# Substitutions in a minibinder against a cyanobacterial AIG2-like protein

The target is a gamma-glutamylcyclotransferase AIG2-like domain-containing protein from Cyanophyceae, or possibly one domain of it.

Target sequence: MAESKIKFPGEVRVFVYGTLKPGEANYQKYCAGKVKVAQRGFALGELFALPMGYPAMTLGEGQVQGHLLSFADLGILKELDDLEGYHPSRQTPENLYNRQYIEIFKIQGLCLSWAWAYFMTPEQVIQLGGVPQSDGWWSGCGIRANRCYEV

Starting binder sequence: QISFEEFRIDMAVLFDEFFRKRALIYLQYQARVEESGGVTRETFDEFQRKLSELFEDFLRKLSEIIYEFLNQ

All structures and outcomes here are computational predictions, and none has been tested by experiment.

## The start of binder helix 1

The first mutant carries E6Q. Glu6 lies early in the binder's first helix and has no consistent contact with the target. Predicted binding improves after this substitution. Gln6 forms a hydrogen bond to target Gln28, perhaps because an amide can donate as well as accept such bonds. This mutant becomes the parent sequence, the best design so far, on which later mutants are built and judged until one surpasses it.

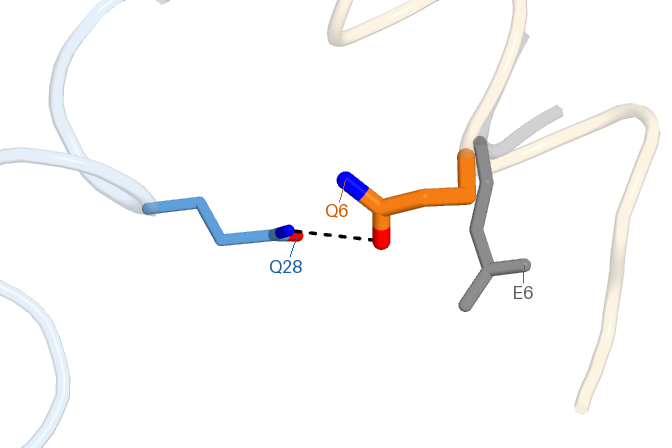
E6Q beside target Gln28, with the old side chain in gray, the new one in orange and target residues in blue. The close-ups each come from a single predicted structure, whose polar contacts are dashed; the description keeps to bonds found in a majority of the models.

## The middle of helix 1

The next mutant combines D16I and R22K. Binder Asp16 hydrogen-bonds to target Asn26, while Arg22 only grazes target Met52. Relative to the parent sequence, the pair greatly weakens the predicted association. The binder can no longer be placed reliably. Isoleucine's side chain cannot hydrogen-bond, making it a likelier culprit than the conservative R22K, though neither is tested alone. Both are dropped.

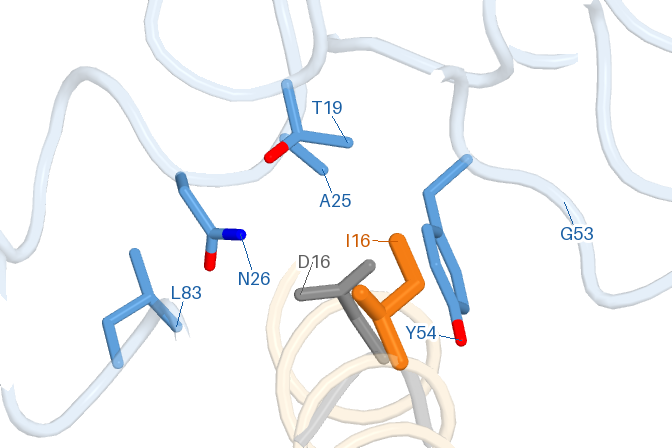
D16I among target Thr19, Ala25, Asn26, Tyr54 and Leu83.

F19Y and R20S come next. Binder Phe19 rests against target Met52. Binder Arg20 hydrogen-bonds to target Thr19, forms a salt bridge with Glu84, and lies against Tyr54, Leu83 and Leu96. In predicted binding, this mutant is a large regression from the parent sequence, and no dependable complex emerges. Serine is too short to stand in for arginine, which probably matters more than the hydroxyl added at position 19.

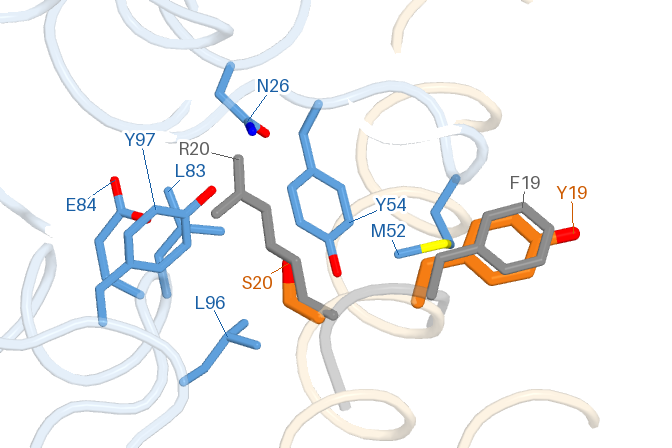
R20S and F19Y laid onto the parent's pose, near target Met52, Tyr54, Glu84 and Leu96.

D16F and E17W change adjacent acidic residues. Binder Asp16 bonds to target Asn26, and Glu17 makes a salt bridge with target Lys29 and a hydrogen bond to Tyr30. With these substitutions, predicted binding gets much worse, and the binder's position becomes uncertain. Large aromatic rings presumably crowd this polar patch without replacing its bonds. The parent sequence stays.

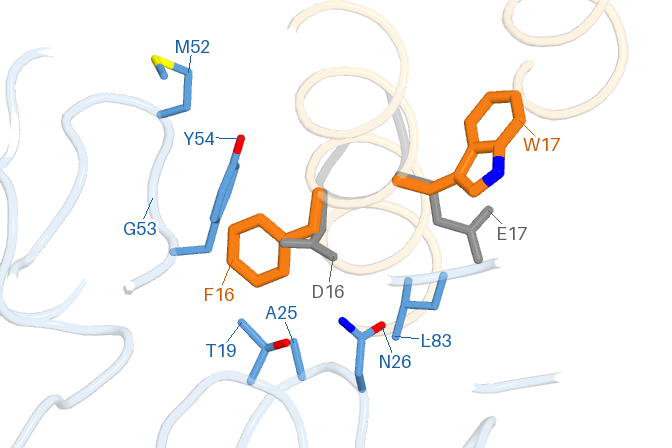
D16F and E17W near target Ala25, Asn26, Met52 and Tyr54.

D16A is paired with L24K. Besides Asp16 and its bond to target Asn26, this alters binder Leu24, which nestles against the target's loop residues Asn95 and Leu96. Swapping in the pair is expected to leave a far weaker binder, with no trustworthy placement. Losing the hydrogen bond could be responsible, as could putting a charge beside target Leu96. Neither substitution is kept.

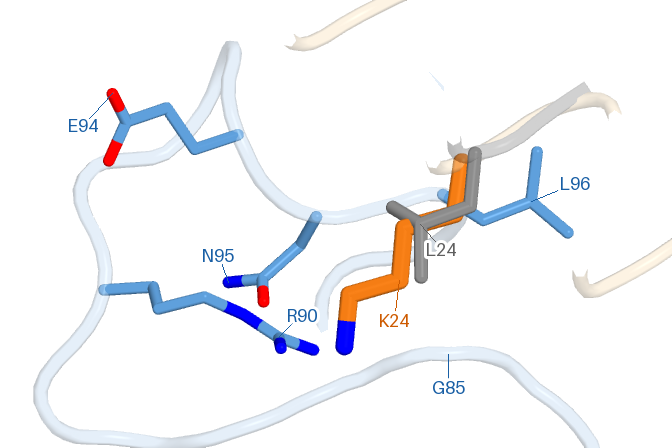
L24K laid onto the parent's pose, near target Arg90, Glu94, Asn95 and Leu96.

The following mutant carries A12V and R20L. Binder Ala12 just brushes target Ala25, whereas Arg20 reaches from target Thr19 to Glu84. Modelled binding deteriorates sharply, and the complex is too uncertain to read contacts from. Leucine can mimic arginine's hydrocarbon stem but not its charged tip, which may explain the loss, although Val12 could contribute. The mutant is set aside.

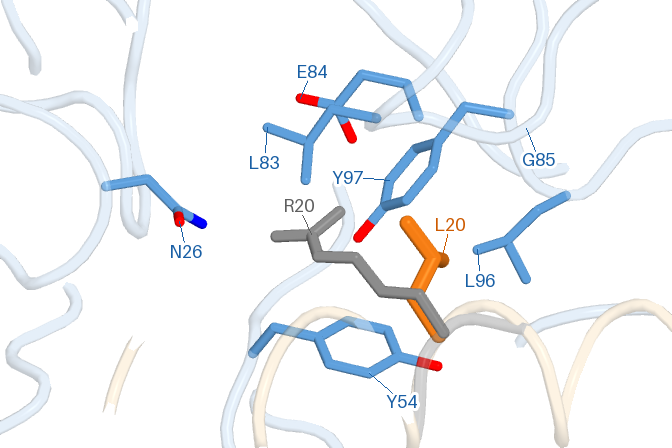
R20L laid onto the parent's pose, near target Tyr54, Leu83, Glu84 and Leu96.

R20Y changes only binder Arg20, with its polar bonds and its packing among target Tyr54, Leu83 and Leu96. Relative to the parent sequence, it severely weakens the predicted association. Again no reliable arrangement appears, and this time position 20 alone is responsible. Tyrosine offers bulk and a hydroxyl, so the site seems to need more, probably a positive charge on a flexible stem that can reach target Glu84. Arg20 stays.

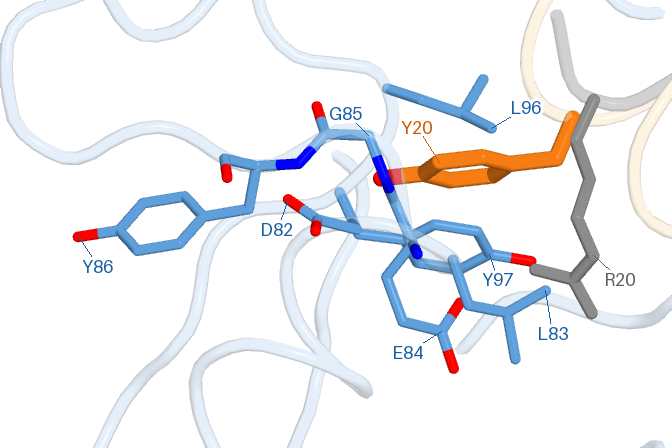
R20Y laid onto the parent's pose, near target Asp82, Leu83, Glu84 and Leu96.

D16A now appears with R20P, altering the binder residues that hydrogen-bond to target Asn26 and Thr19. This mutant marks a steep predicted regression from the parent sequence and has no well-defined placement. Both side chains lose their polar groups, and proline, which lacks a backbone amide hydrogen, may also distort the helix. The parent sequence is unchanged.

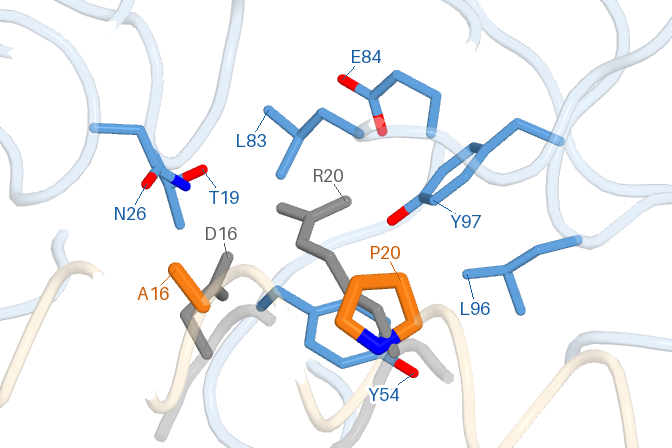
R20P and D16A laid onto the parent's pose, near target Thr19, Asn26, Tyr54 and Glu84.

## Helix 1 beside target Ala25 and Gln127

V13F enlarges binder Val13, which lightly touches target Ala25, Asn26 and Lys29. Here predicted binding gets much worse. Phe13 does pack against those residues, and binder Tyr26 settles against target Gln127. However, binder Gln6 loses its bond to target Gln28, and binder Glu17 loses its hold on target Lys29 and Tyr30. The ring appears to act as a wedge, gaining contact at the cost of nearby polar bonds. Val13 is retained.

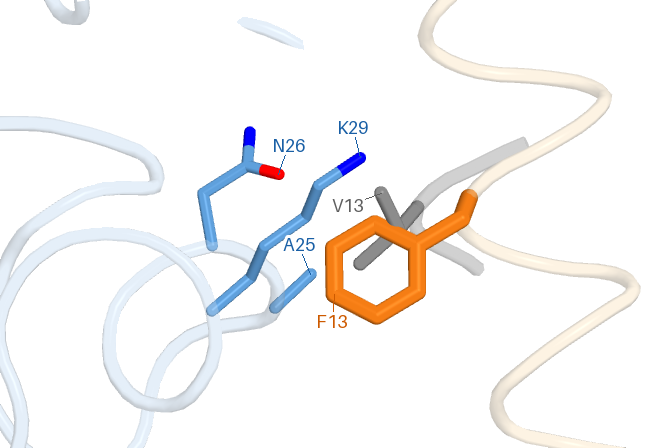
V13F beside target Ala25, Asn26 and Lys29.

Y26L replaces binder Tyr26, which has only glancing contact with target Gln127. Swapping in leucine is predicted to leave an about equally good binder. Leu26 has no lasting target contact, and binder Leu27 slips off target Leu128. Position 26 seems too peripheral to matter much, and the parent sequence keeps its tyrosine.

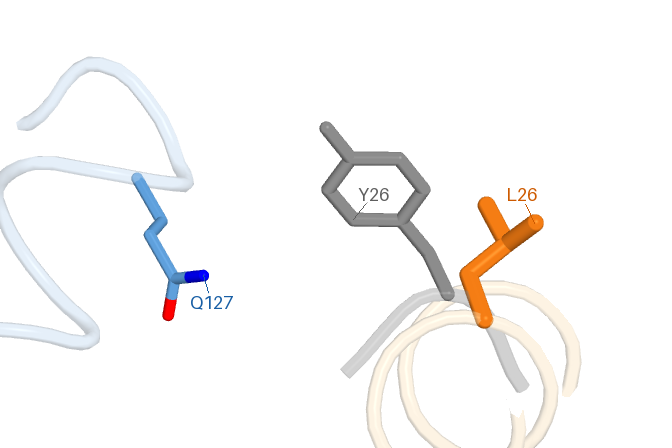
Y26L near target Gln127.

## Helix 1 from target Asn26 to Glu94

R20G is combined with R32L. Binder Arg20 holds the salt bridge to target Glu84 and its surrounding contacts, while Arg32 scarcely reaches target Glu94. Predicted binding deteriorates greatly, leaving the binder without a credible position. Glycine removes the whole side chain and favors helices poorly. Given the other results at position 20, R20G is the likely cause, and little can be learned about R32L. Both are discarded.

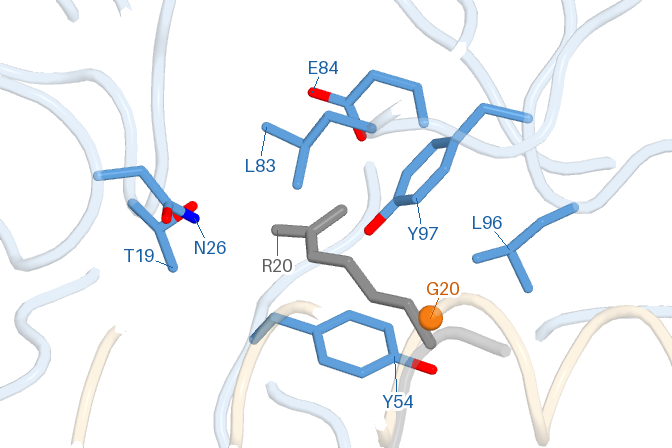
R20G laid onto the parent's pose, near target Thr19, Tyr54, Glu84 and Leu96.

D16N exchanges the carboxylate of binder Asp16, hydrogen-bonded to target Asn26, for an amide of similar size. Relative to the parent sequence, it strengthens the predicted association. Asn16 bonds to the same target residue, so the contacts alone do not explain the gain. A neutral amide may cost less to shield from water while keeping the bond that isoleucine, phenylalanine and alanine cannot make. D16N joins E6Q in the parent sequence.

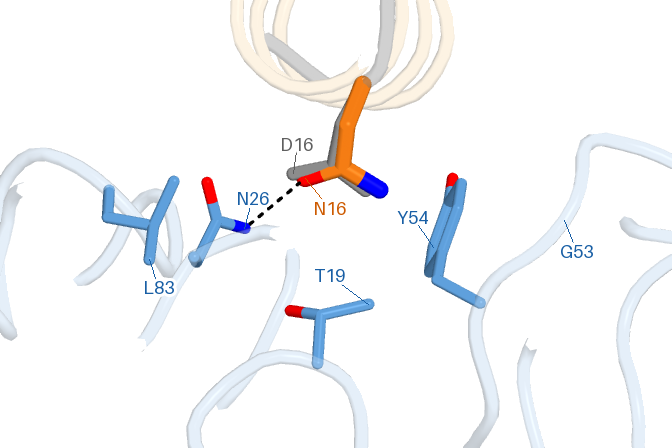
D16N among target Thr19, Asn26, Gly53, Tyr54 and Leu83.

Q30L and A31V lie farther along the helix. Binder Gln30 skims target Gln127, and Ala31 skims target Pro93 and Glu94. Together they give a predicted improvement on the parent sequence. Leu30 now packs against target Gln127, and Val31 against Pro93 and Glu94. Nonpolar side chains probably fill these gaps by covering the proline ring and the hydrocarbon parts of the polar residues. The credit cannot be divided, and both are carried forward.

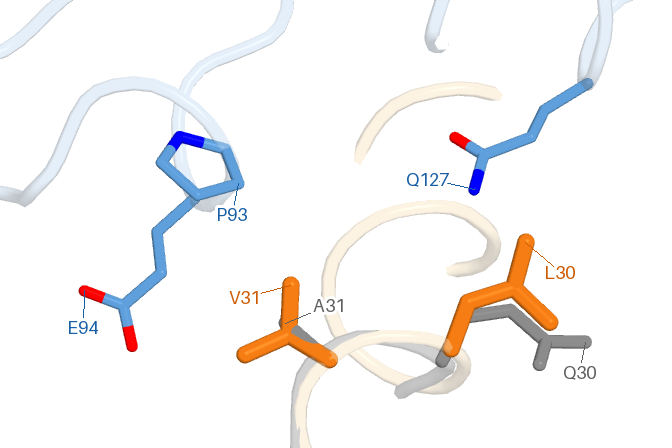
A31V and Q30L beside target Pro93, Glu94 and Gln127.

## The flanks of helix 1

F19S removes the ring that binder Phe19 sets against target Met52. Predicted binding stays about where it was. Residue 19 now has a backbone hydrogen bond with target Tyr54, and binder Arg8 bonds to the backbone of target Ile143, while binder Ala23 leaves target Leu128. These changes may offset one another. The ring appears dispensable, which further implicates R20S in the earlier F19Y and R20S mutant. With no gain, Phe19 remains.

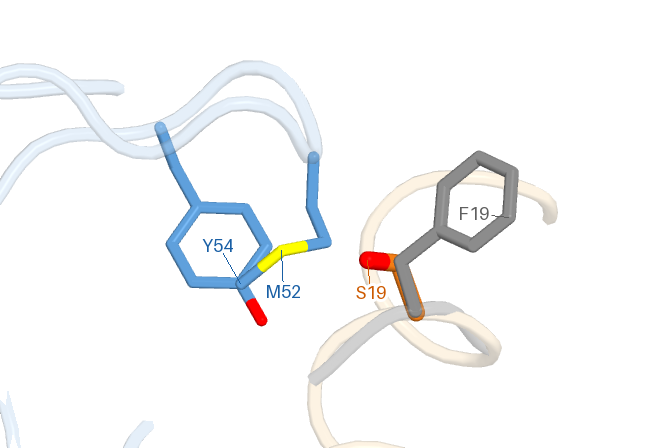
F19S beside target Met52 and Tyr54.

R8Y and L30R sit far apart on the helix. Binder Arg8 lies against target Ile143, and Leu30 against target Gln127. Swapping in both should, by the prediction, leave a comparable binder. Tyr8 hardly reaches Ile143, but Arg30 still packs against Gln127, presumably through its hydrocarbon stem. Binder Leu27 shifts from target Leu96 and Gln127 toward Glu94 and Asn95, and binder Ala23 loses target Leu128. The surface seems to accommodate some repacking, but neither substitution is adopted.

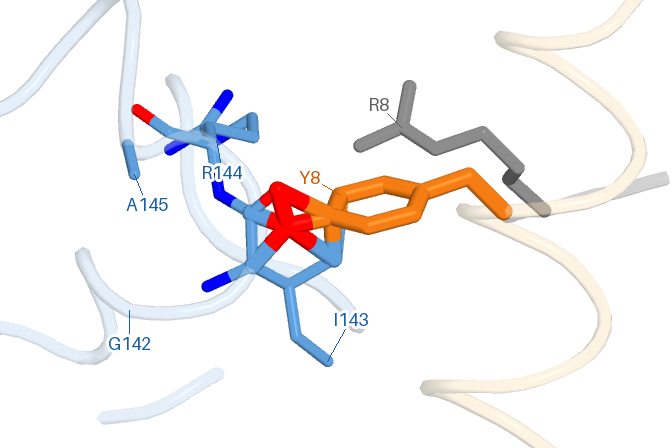
R8Y near target Gly142, Ile143, Arg144 and Ala145.

F19I and L24T alter the binder's contacts with target Met52 and with target Asn95 and Leu96, respectively. Modelled binding deteriorates. Ile19 packs against both Met52 and Tyr54, but Thr24 only grazes target Arg90, Glu94 and Leu96. Binder Glu35 is no longer close to the like charge of target Glu94, yet that relief is evidently not enough. Since position 19 tolerates even serine, the shorter, more polar Thr24 is the likelier cause. The parent sequence stands.

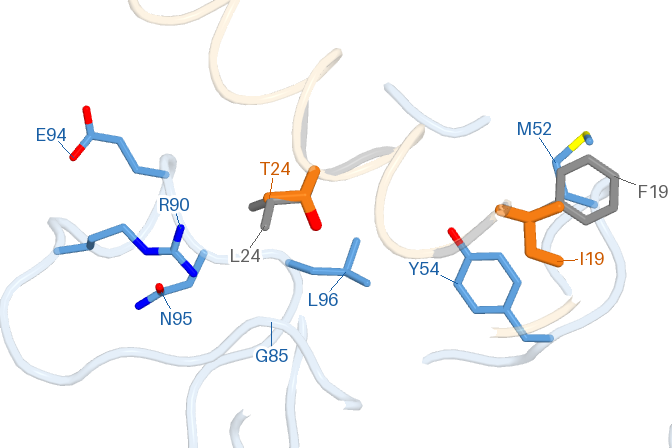
L24T and F19I near target Met52, Tyr54, Arg90, Glu94, Asn95 and Leu96.

A23Q is paired with R32P. Binder Ala23 sits against target Leu128, and in the current parent sequence Arg32 forms a salt bridge with target Glu94. The pair weakens the predicted association. Gln23 reaches both Leu96 and Leu128 of the target, but binder Leu24 loses Leu96 and binder Leu27 loses Gln127 and Leu128. Pro32 makes no persistent contact. Glutamine may displace the leucines, while proline removes the salt bridge and may bend the helix. Neither is kept.

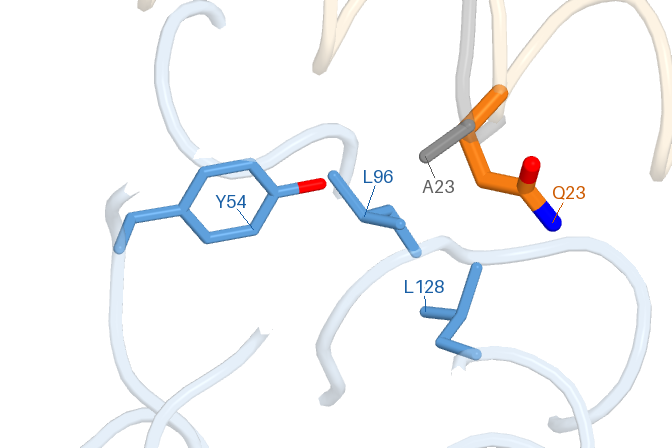
A23Q beside target Tyr54, Leu96 and Leu128.

## The whole interface

The best design carries E6Q, D16N, Q30L and A31V. Its interface is modelled with confidence, and it is predicted to bind far better than the starting design.

Final binder sequence: QISFEQFRIDMAVLFNEFFRKRALIYLQYLVRVEESGGVTRETFDEFQRKLSELFEDFLRKLSEIIYEFLNQ

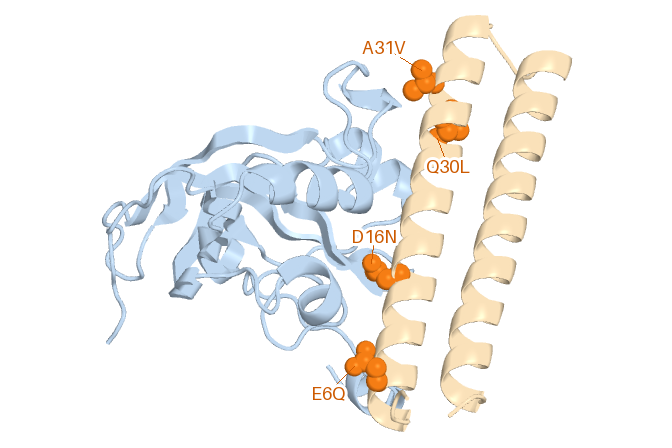
The final complex, with the target in pale blue, the binder in pale orange and side chains that differ from the start as orange spheres.

The predictions favor a single binder helix anchored by Arg20, whose stem packs among target Tyr54, Leu83 and Leu96 while its tip engages Thr19 and Glu84. Every mutant lacking it fares far worse. Nearby, they favor neutral amides at binder positions 6 and 16, bonded to target Gln28 and Asn26. Binder Glu17 complements target Lys29 and Tyr30, though it is never tested alone.

Farther along, the predictions favor nonpolar packing: binder Leu24 and Leu27 around target Leu96, Leu30 against target Gln127, and Val31 against target Pro93 and Glu94. Binder Gln28 and Arg32 add polar contacts to that glutamate. Binder positions 19 and 26 look more permissive, as do 8 and 30 when changed together.

The predictions argue against replacing Arg20 or putting an aromatic ring at position 13. With less certainty, because the substitutions come in pairs, they also disfavor nonpolar residues at 16 and 17, polar ones at 24, a larger side chain at 23 and proline within the helix. Added contact appears useful only when it leaves the neighboring bonds and packing intact.